Engineer: The target is an acyl-CoA thioesterase from Altererythrobacter sp. BO-6. Its site comprises strands with neighboring helices and loops.

Target sequence: MTQPFRHRFRVRYAEVDPQSVVFNSRYLEYADLIITEYWREAGLHFTGDGALEFHVVKAVVDFEKPIRADEIVEGRAWTTRIGNSSINTRIEFHGAGRSEDDRRAVIELVHVHVDLASGRSMAIPTSAREALGQREEQAHG

Starting 80-residue minibinder: MTFDEMVKELEEDGEVRVRLDDGSYFEFRFEGKRLVITYYPDDGEFDPDDDDYDDDDEFDEEAQEAFKLALELFLDYDFR

The two are predicted to dock like this:
Amino acid sequence: MTQPFRHRFRVRYAEVDPQSVVFNSRYLEYADLIITEYWREAGLHFTGDGALEFHVVKAVVDFEKPIRADEIVEGRAWTTRIGNSSINTRIEFHGAGRSEDDRRAVIELVHVHVDLASGRSMAIPTSAREALGQREEQAHG
Amino acid sequence: MTFDEMVKELEEDGEVRVRLDDGSYFEFRFEGKRLVITYYPDDGEFDPDDDDYDDDDEFDEEAQEAFKLALELFLDYDFR
């Protein structure tokens, strides 16, 4: 069984319109939060020597069930593919404190590694590839 | 392309393309409850590992700002 990265957050009332539903624009903000925490936990860093820069080049957002104000949501993330210069990440949002099958949305992101000086795409460093691969195909399934 | 024009095209056609000055573009598409946003550096197929991503623009300032703007417009768009 593959173990995703997990992170919980509470949906604030400012993030919901008066008709009680968090919509599309917040889902990508939530995905960015989850992937930032996931990559930080994996040891990637974004300032100083060895800093990595990634640009989003594709996003797929599947809306399944609404997310509402004051809910605690658990984001789950896996690396689904590591290409030469790109990384595919799957992110799921689930309602926390309910059964395991309370999935609200699925987001897939594709990032391209970009060299800070030239602005051109470049290969994923071996250290990043190894760190992120630990949540892609773990052996204890 | 203005925000109102993007919204109108998305509602009417289910997709919209935002062309940047360097010939690259973003494509926004709705497929039922699925929203797909894709960046194309040219008119070819999407291949994020292709080495012709970006050129002397470095994912240039115009491309980066247009991509951020498109994401901000998408993030603020209410589909209801």
């Amino acid at each position: 069984m593959t173990q995703p990265f997990r992170h919980r957050f509470r949906v604030r009332y400012a993030e919901v319109d008066p008709q009680s539903v968090v919509f599309n624009s917040r889902y990508l903000e939530y995905a960015d939060l989850i992937i930032t925490e996931y990559w930080r936990e994996a040891g990637l860093h974004f300032t100083g020597d060895g800093a990595l820069e990634f640009h989003v080049v594709k996003a797929v957002v599947d809306f399944e069930k609404p997310i509402r104000a004051d809910e605690i949501v658990e984001g789950r993330a896996w690396t689904t593919r590591i290409g030469n210069s790109s990384i595919n990440t799957r992110i799921e949002f689930h309602g926390a404190g309910r059964s395991e099958d309370d999935r609200r949305a699925v987001i897939e992101l594709v990032h391209v590694h970009v060299d800070l000086a030239s602005g051109r795409s470049m290969a994923i460093p071996t250290s990043a590839r190894e760190a992120l691969g630990q949540r892609e195909e773990q052996a204890h399934g | 392309m203005t925000f109102d024009e993007m919204v109108k095209e998305l509602e009417e056609d289910g997709e919209v393309r935002v062309r940047l000055d360097d010939g690259s573009y973003f494509e926004f598409r709705f497929e039922g409850k699925r929203l797909v946003i894709t960046y194309y550096p040219d008119d070819g197929e999407f291949d994020p590992d292709d080495d012709d991503y970006d050129d002397d623009d470095e994912f240039d300032e115009e491309a980066q700002e247009a991509f951020k703007l498109a994401l901000e417009l998408f993030l603020d768009y209410d589909f209801r």

Analyst: The binder's third strand pairs with the target backbone at V57, A59 and V61. All structures and binding outcomes here are computed, not measured.

Engineer: The start is our reference. Binder I37 pairs with target A59, while binder D57 has no steady contact. Are I37->L and D57->F likely to make it stickier?

Analyst: Yes, likely stickier, and this becomes the reference. The pose shifts, L37 keeps the pairing, and F57 packs against target V112 and S121, hydrogen-bonding to S121. Covering nonpolar surface may help, though neither substitution is isolated.

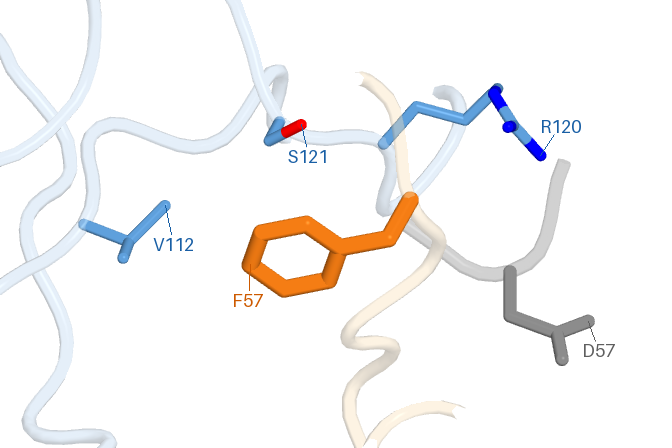
Binder D57->F near target V112, R120 and S121, with the old side chain gray, the new orange and target residues blue. The close-ups each come from a single predicted structure, whose polar contacts are dashed; the text counts only contacts that most of the models share.

Engineer: Binder Y39 pairs with and rests against target V57; loop residue D52 has no steady partner. How does Y39->F with D52->P stack up?

Analyst: Ahead in predicted binding, so both carry forward. F39 keeps those contacts, suggesting the hydroxyl is dispensable. P52 gains none but may stiffen the loop.

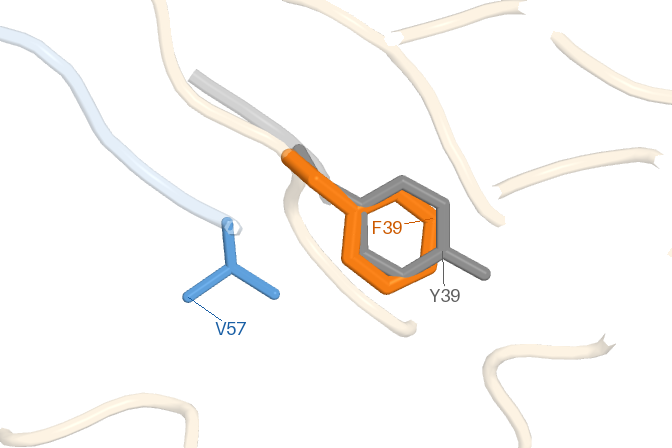
Binder Y39->F beside target V57.

Engineer: Would you expect D4->E and L75->K to help? D4 is off the interface, while L75, in the second helix, touches target N24, S25, L28, V61 and F63.

Analyst: No, predicted engagement seems unaffected, and the reference stays. K75 keeps only S25 and L28, but binder F74 gains contact with L28, perhaps compensating.

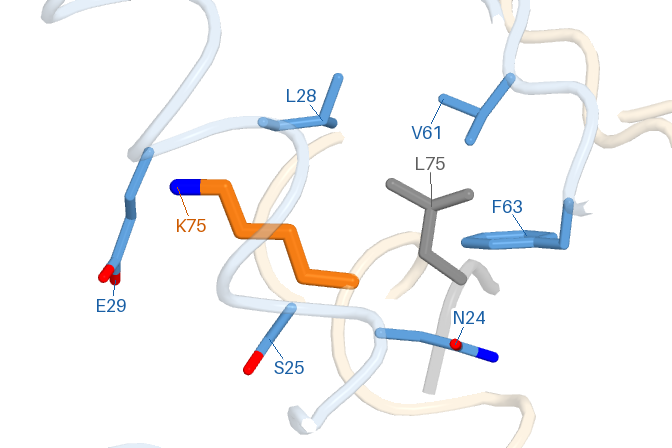
Binder L75->K among target N24, S25, L28, V61 and F63.

Engineer: In the binder loop, D51 salt-bridges target R81, and Y53 touches target V57, S86, V110 and V112. Are D51->T and Y53->N likely to add stickiness?

Analyst: No, likely far less sticky. T51 only grazes target S86, and N53 target N84. Losing both a charge pair and aromatic packing probably hurts.

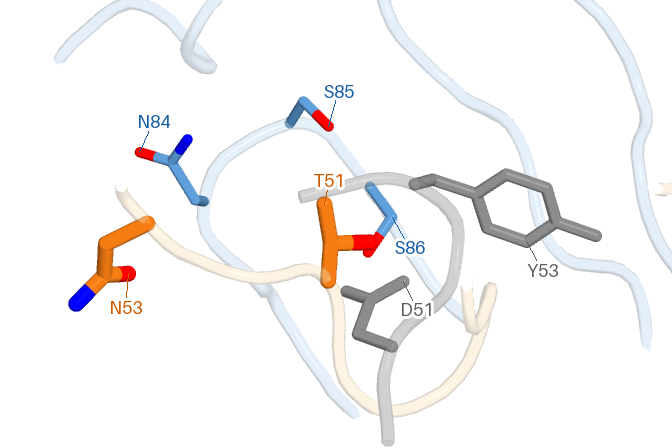
Binder Y53->N and D51->T near target N84, S85 and S86.

Engineer: Binder Q64 hydrogen-bonds to target H55, and L75 covers the patch around target L28. How does Q64->K with L75->R compare?

Analyst: Far behind in predicted binding. K64 touches H55 without that bond, and R75 reaches only target S25. Since lysine is tolerated at 75, losing leucine alone seems an insufficient explanation.

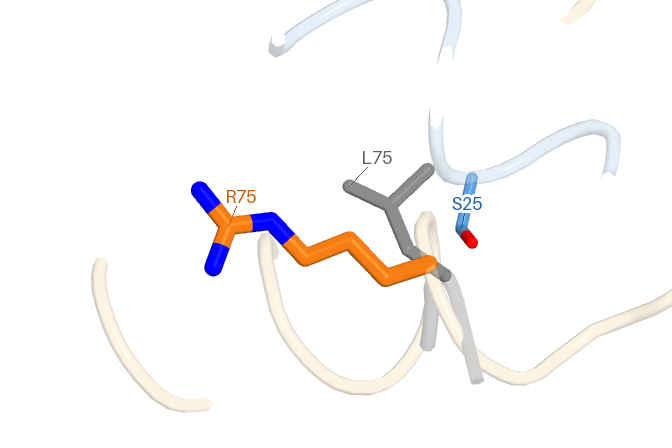
Binder L75->R beside target S25.

Engineer: Binder F57 lies against target V112 and S121, and D76 hydrogen-bonds to target N24 and S25. Should F57->Y and D76->S help?

Analyst: No, they should hinder engagement. Y57 keeps its backbone bonds but loses the packing, and S76 merely brushes S25. Either loss could matter.

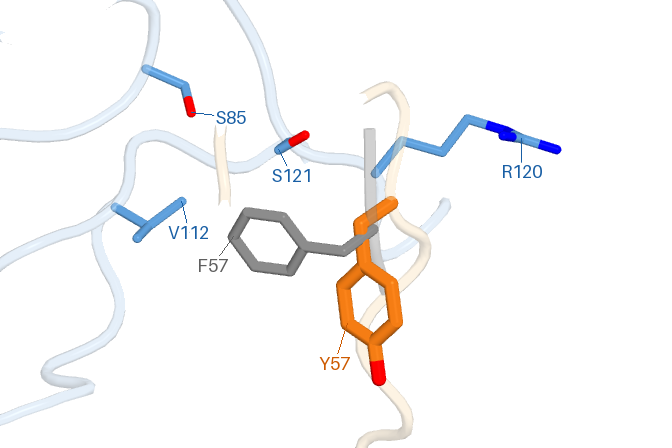
Binder F57->Y near target S85, V112, R120 and S121.

Engineer: Binder Y53 rests on target valines, while E58 skims target G119 and R120. Are Y53->D and E58->S likely to make it stickier?

Analyst: No, likely less sticky. D53 hardly reaches target N84, and S58 stays peripheral. A short, charged side chain probably cannot replace a ring against valines.

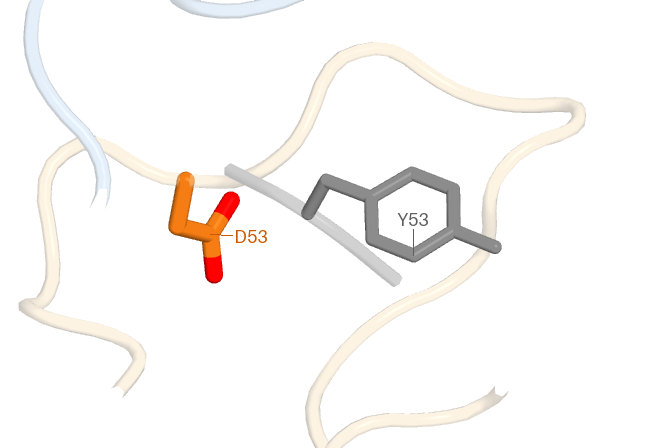
Binder Y53->D, with no target residue close enough to draw.

Engineer: Binder L20, in the first strand, has no steady target contact; L75 meets the patch around target L28. How does L20->V with L75->K stack up?

Analyst: Ahead in predicted binding, making it the reference. K75 only grazes target S25, while binder K33 gains backbone pairing with target F63. V20 may adjust the binder's internal packing, but no trial isolates it.

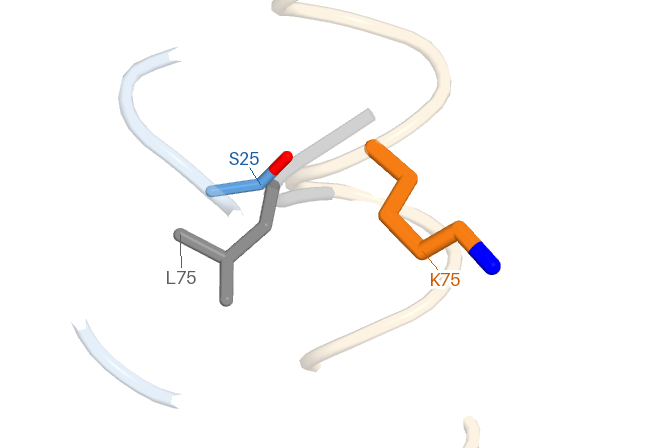
Binder L75->K beside target S25.

Engineer: Binder L35 pairs with target V61 and nestles against V61 and F63; A70 is off the interface. Would L35->G and A70->L help?

Analyst: No, they should greatly hinder engagement. G35 keeps only the pairing, and L70 gains no contact. Glycine removes nonpolar packing and may loosen the strand.

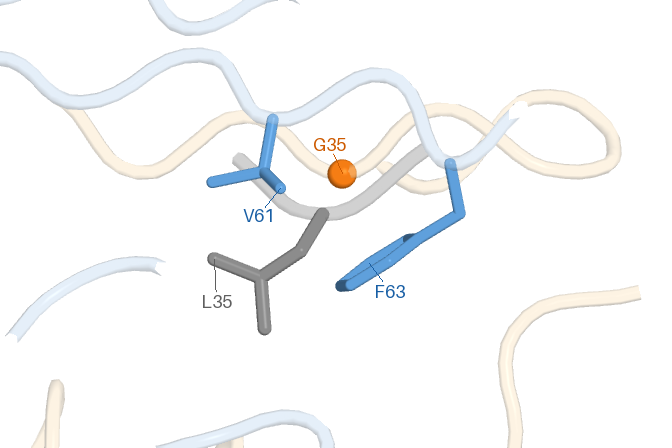
Binder L35->G beside target V61 and F63.

Engineer: Binder T38 skims target V57 and K58, and R19 has no steady partner. Is R19->D with T38->F likely stickier?

Analyst: No, likely far less sticky. F38 leans on K58 and D19 gains nothing, while binder F59 loses target V114. The bulky ring may disturb the surrounding fit.

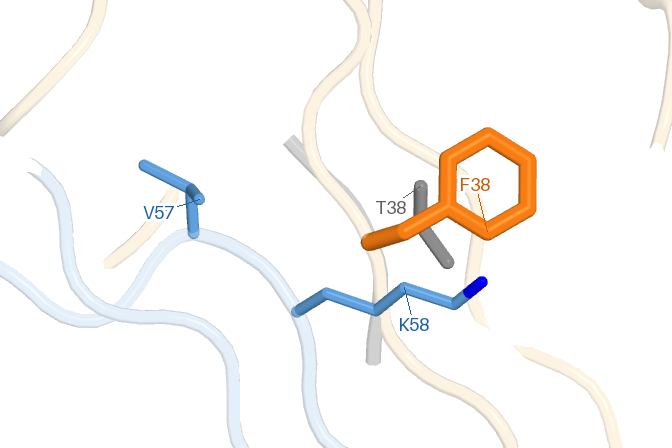
Binder T38->F beside target V57 and K58.

Engineer: How does T38->F compare when paired with V18->L, at another binder position off the interface?

Analyst: Far behind the reference in predicted binding. F38 again meets target K58, L18 gains no contact, and binder D54 loses bonds to the backbone of target S85 and S86. Suspicion falls on the shared substitution.

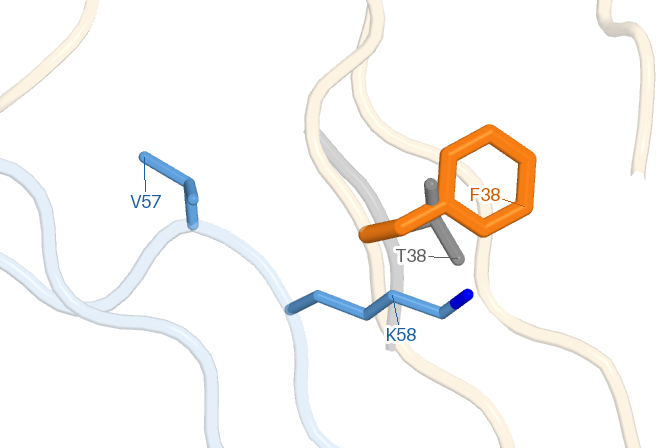
Binder T38->F near target V57 and K58.

Engineer: Binder F74 touches target N24, S25 and L28; E11 has no steady contact. Should E11->D and F74->L help?

Analyst: No, predicted engagement is about the same, so neither is kept. D11 stays off the interface, and L74 retains N24 and S25. Leucine apparently covers enough surface.

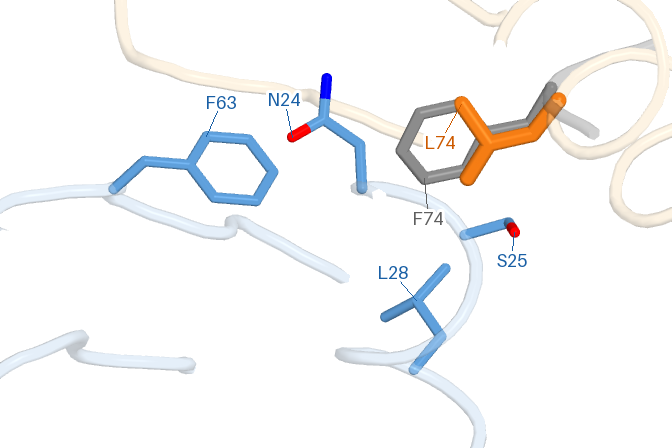
Binder F74->L near target N24, S25, L28 and F63.

Engineer: Is T38->F with E72->R likely stickier? Binder T38 only skims the target strand, and E72 now has no steady partner.

Analyst: No, likely far less sticky. F38 meets target K58, R72 gains nothing, and binder D78 loses target F23. Three pairings with similar results implicate F38.

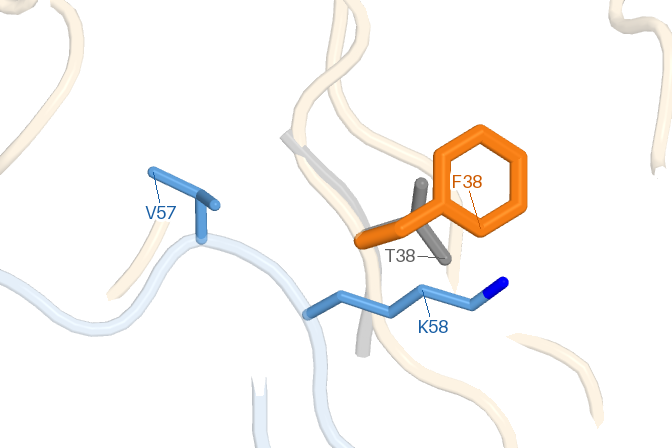
Binder T38->F alongside target V57 and K58.

Engineer: How does E72->R stack up with L35->G, which replaces the leucine against target V61 and F63?

Analyst: Behind in predicted binding. G35 retains just its backbone bond, and R72 has no steady contact. This again suggests that the leucine side chain matters.

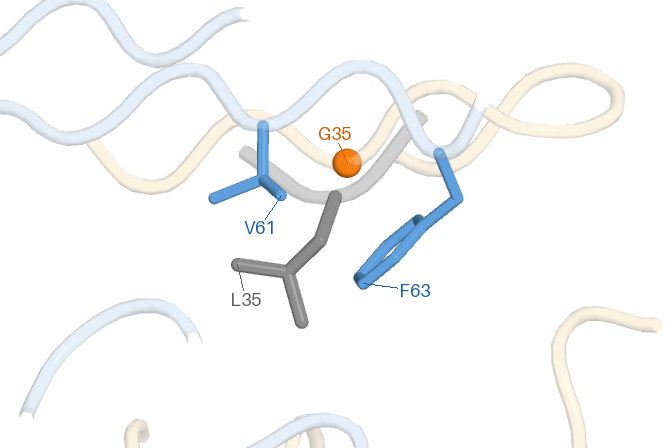
Binder L35->G near target V61 and F63.

Engineer: Binder R34 touches target V60 and salt-bridges D62; Y53 touches target V57 and hydrogen-bonds to its backbone. Would R34->G and Y53->F help?

Analyst: No, they should greatly hinder engagement. No reliable pose emerges, so the new contacts are unknown. Losing arginine's charge, tyrosine's hydroxyl or both could be responsible.

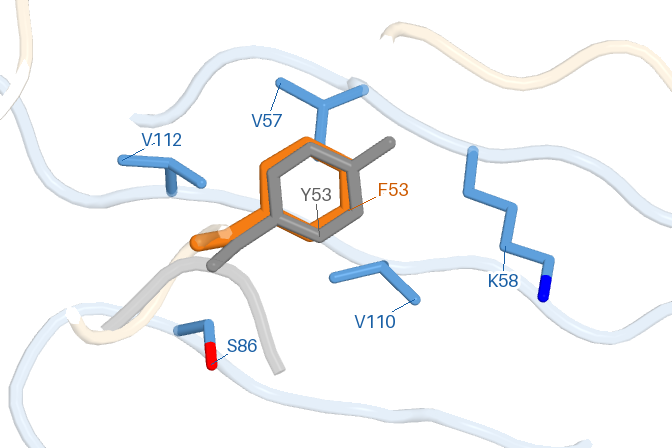
Binder Y53->F with target V57, K58, S86, V110 and V112.

Engineer: Binder P52 contacts target R81 and S86, and F67 touches target V56. Are P52->W and F67->M likely to add stickiness?

Analyst: No, likely far less sticky. M67 keeps V56, but W52 only brushes target V57, and binder Y53 loses its hydrogen bond there. The loop may be rearranging.

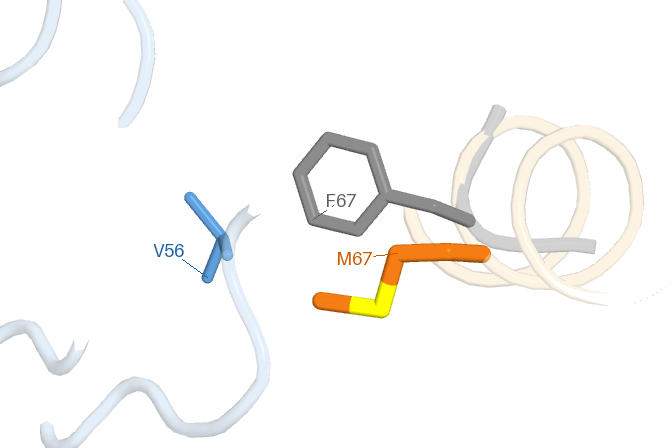
Binder F67->M beside target V56.

Engineer: How does L35->G with P52->D compare, given that L35 rests on target V61 and F63, and P52 on target R81?

Analyst: Behind in predicted binding. G35 keeps only backbone pairing, and D52 has no steady contact. Both substitutions remove packing and probably add flexibility.

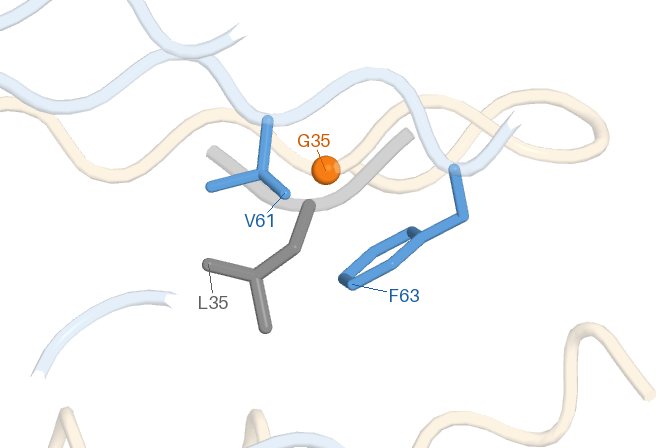
Binder L35->G alongside target V61 and F63.

Engineer: Binder L37 pairs with target A59, and F74 covers target N24, S25 and L28. Should L37->F and F74->M help?

Analyst: No, they should hinder engagement. F37 adds packing against A59, while M74 loses N24. These contacts don't clearly explain the decline.

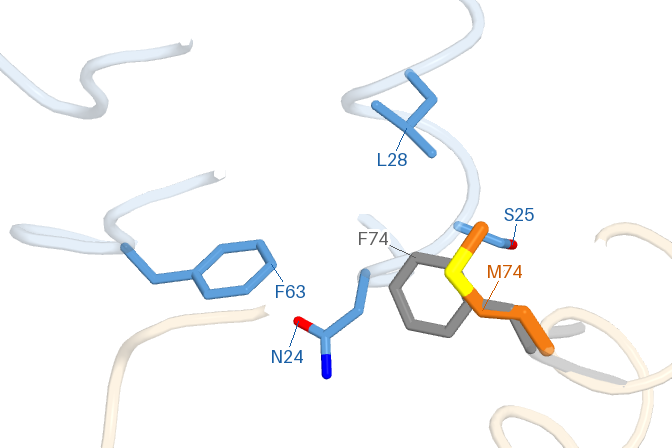
Binder F74->M near target N24, S25, L28 and F63.

Engineer: Binder F57 touches target V112 and S121, and F59 touches target H55, V57 and V114. Is F57->P with F59->K likely stickier?

Analyst: No, likely far less sticky. The pose shifts, P57 moves to target A117, S118 and G119, and K59 has no steady partner. Losing both rings, plus a backbone NH to proline, probably unseats the loop.

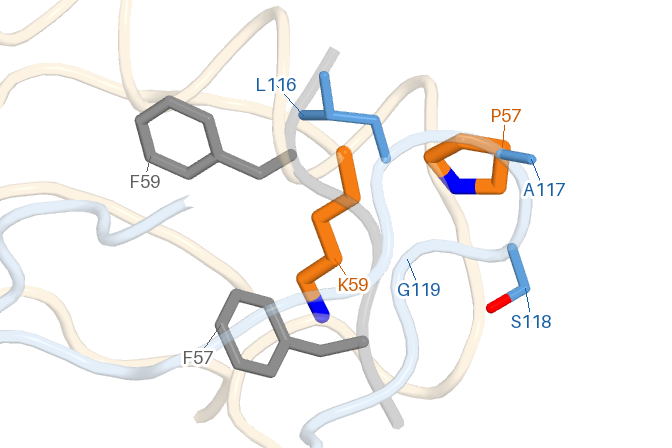
Binder F57->P and F59->K near target L116, A117, S118 and G119.

Engineer: Which design is best overall?

Analyst: The one carrying L20->V, I37->L, Y39->F, D52->P, D57->F and L75->K, with predicted binding far ahead of the start.

Its sequence: MTFDEMVKELEEDGEVRVRVDDGSYFEFRFEGKRLVLTFYPDDGEFDPDDDPYDDDFEFDEEAQEAFKLALELFKDYDFR

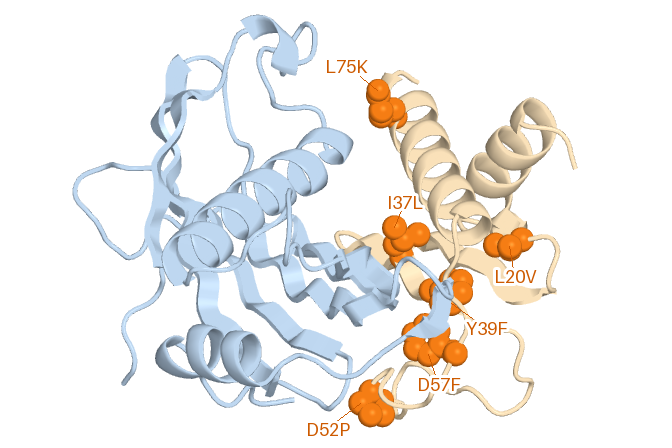
The final complex, with the target pale blue, the binder pale orange and side chains differing from the start as orange spheres.

Engineer: What does this target want from a binder?

Analyst: The predictions favor backbone pairing along target V57 to F63, with binder L35 supplying nonpolar packing, R34 a positive charge opposite target D62, and position 38 staying small. In the binder loop, they favor P52, aromatic Y53, F57 and F59 against the target's valines, and acidic D54 beside target R81. From the helix, binder F67 covers target V56, phenylalanine or leucine suits position 74, and D78 hydrogen-bonds to target N24 and S25.

They disfavor glycine at binder position 35, phenylalanine at 38, short polar residues at 53, and removing the rings at 57 and 59 together. Because the substitutions come in pairs, each single-position preference remains an inference.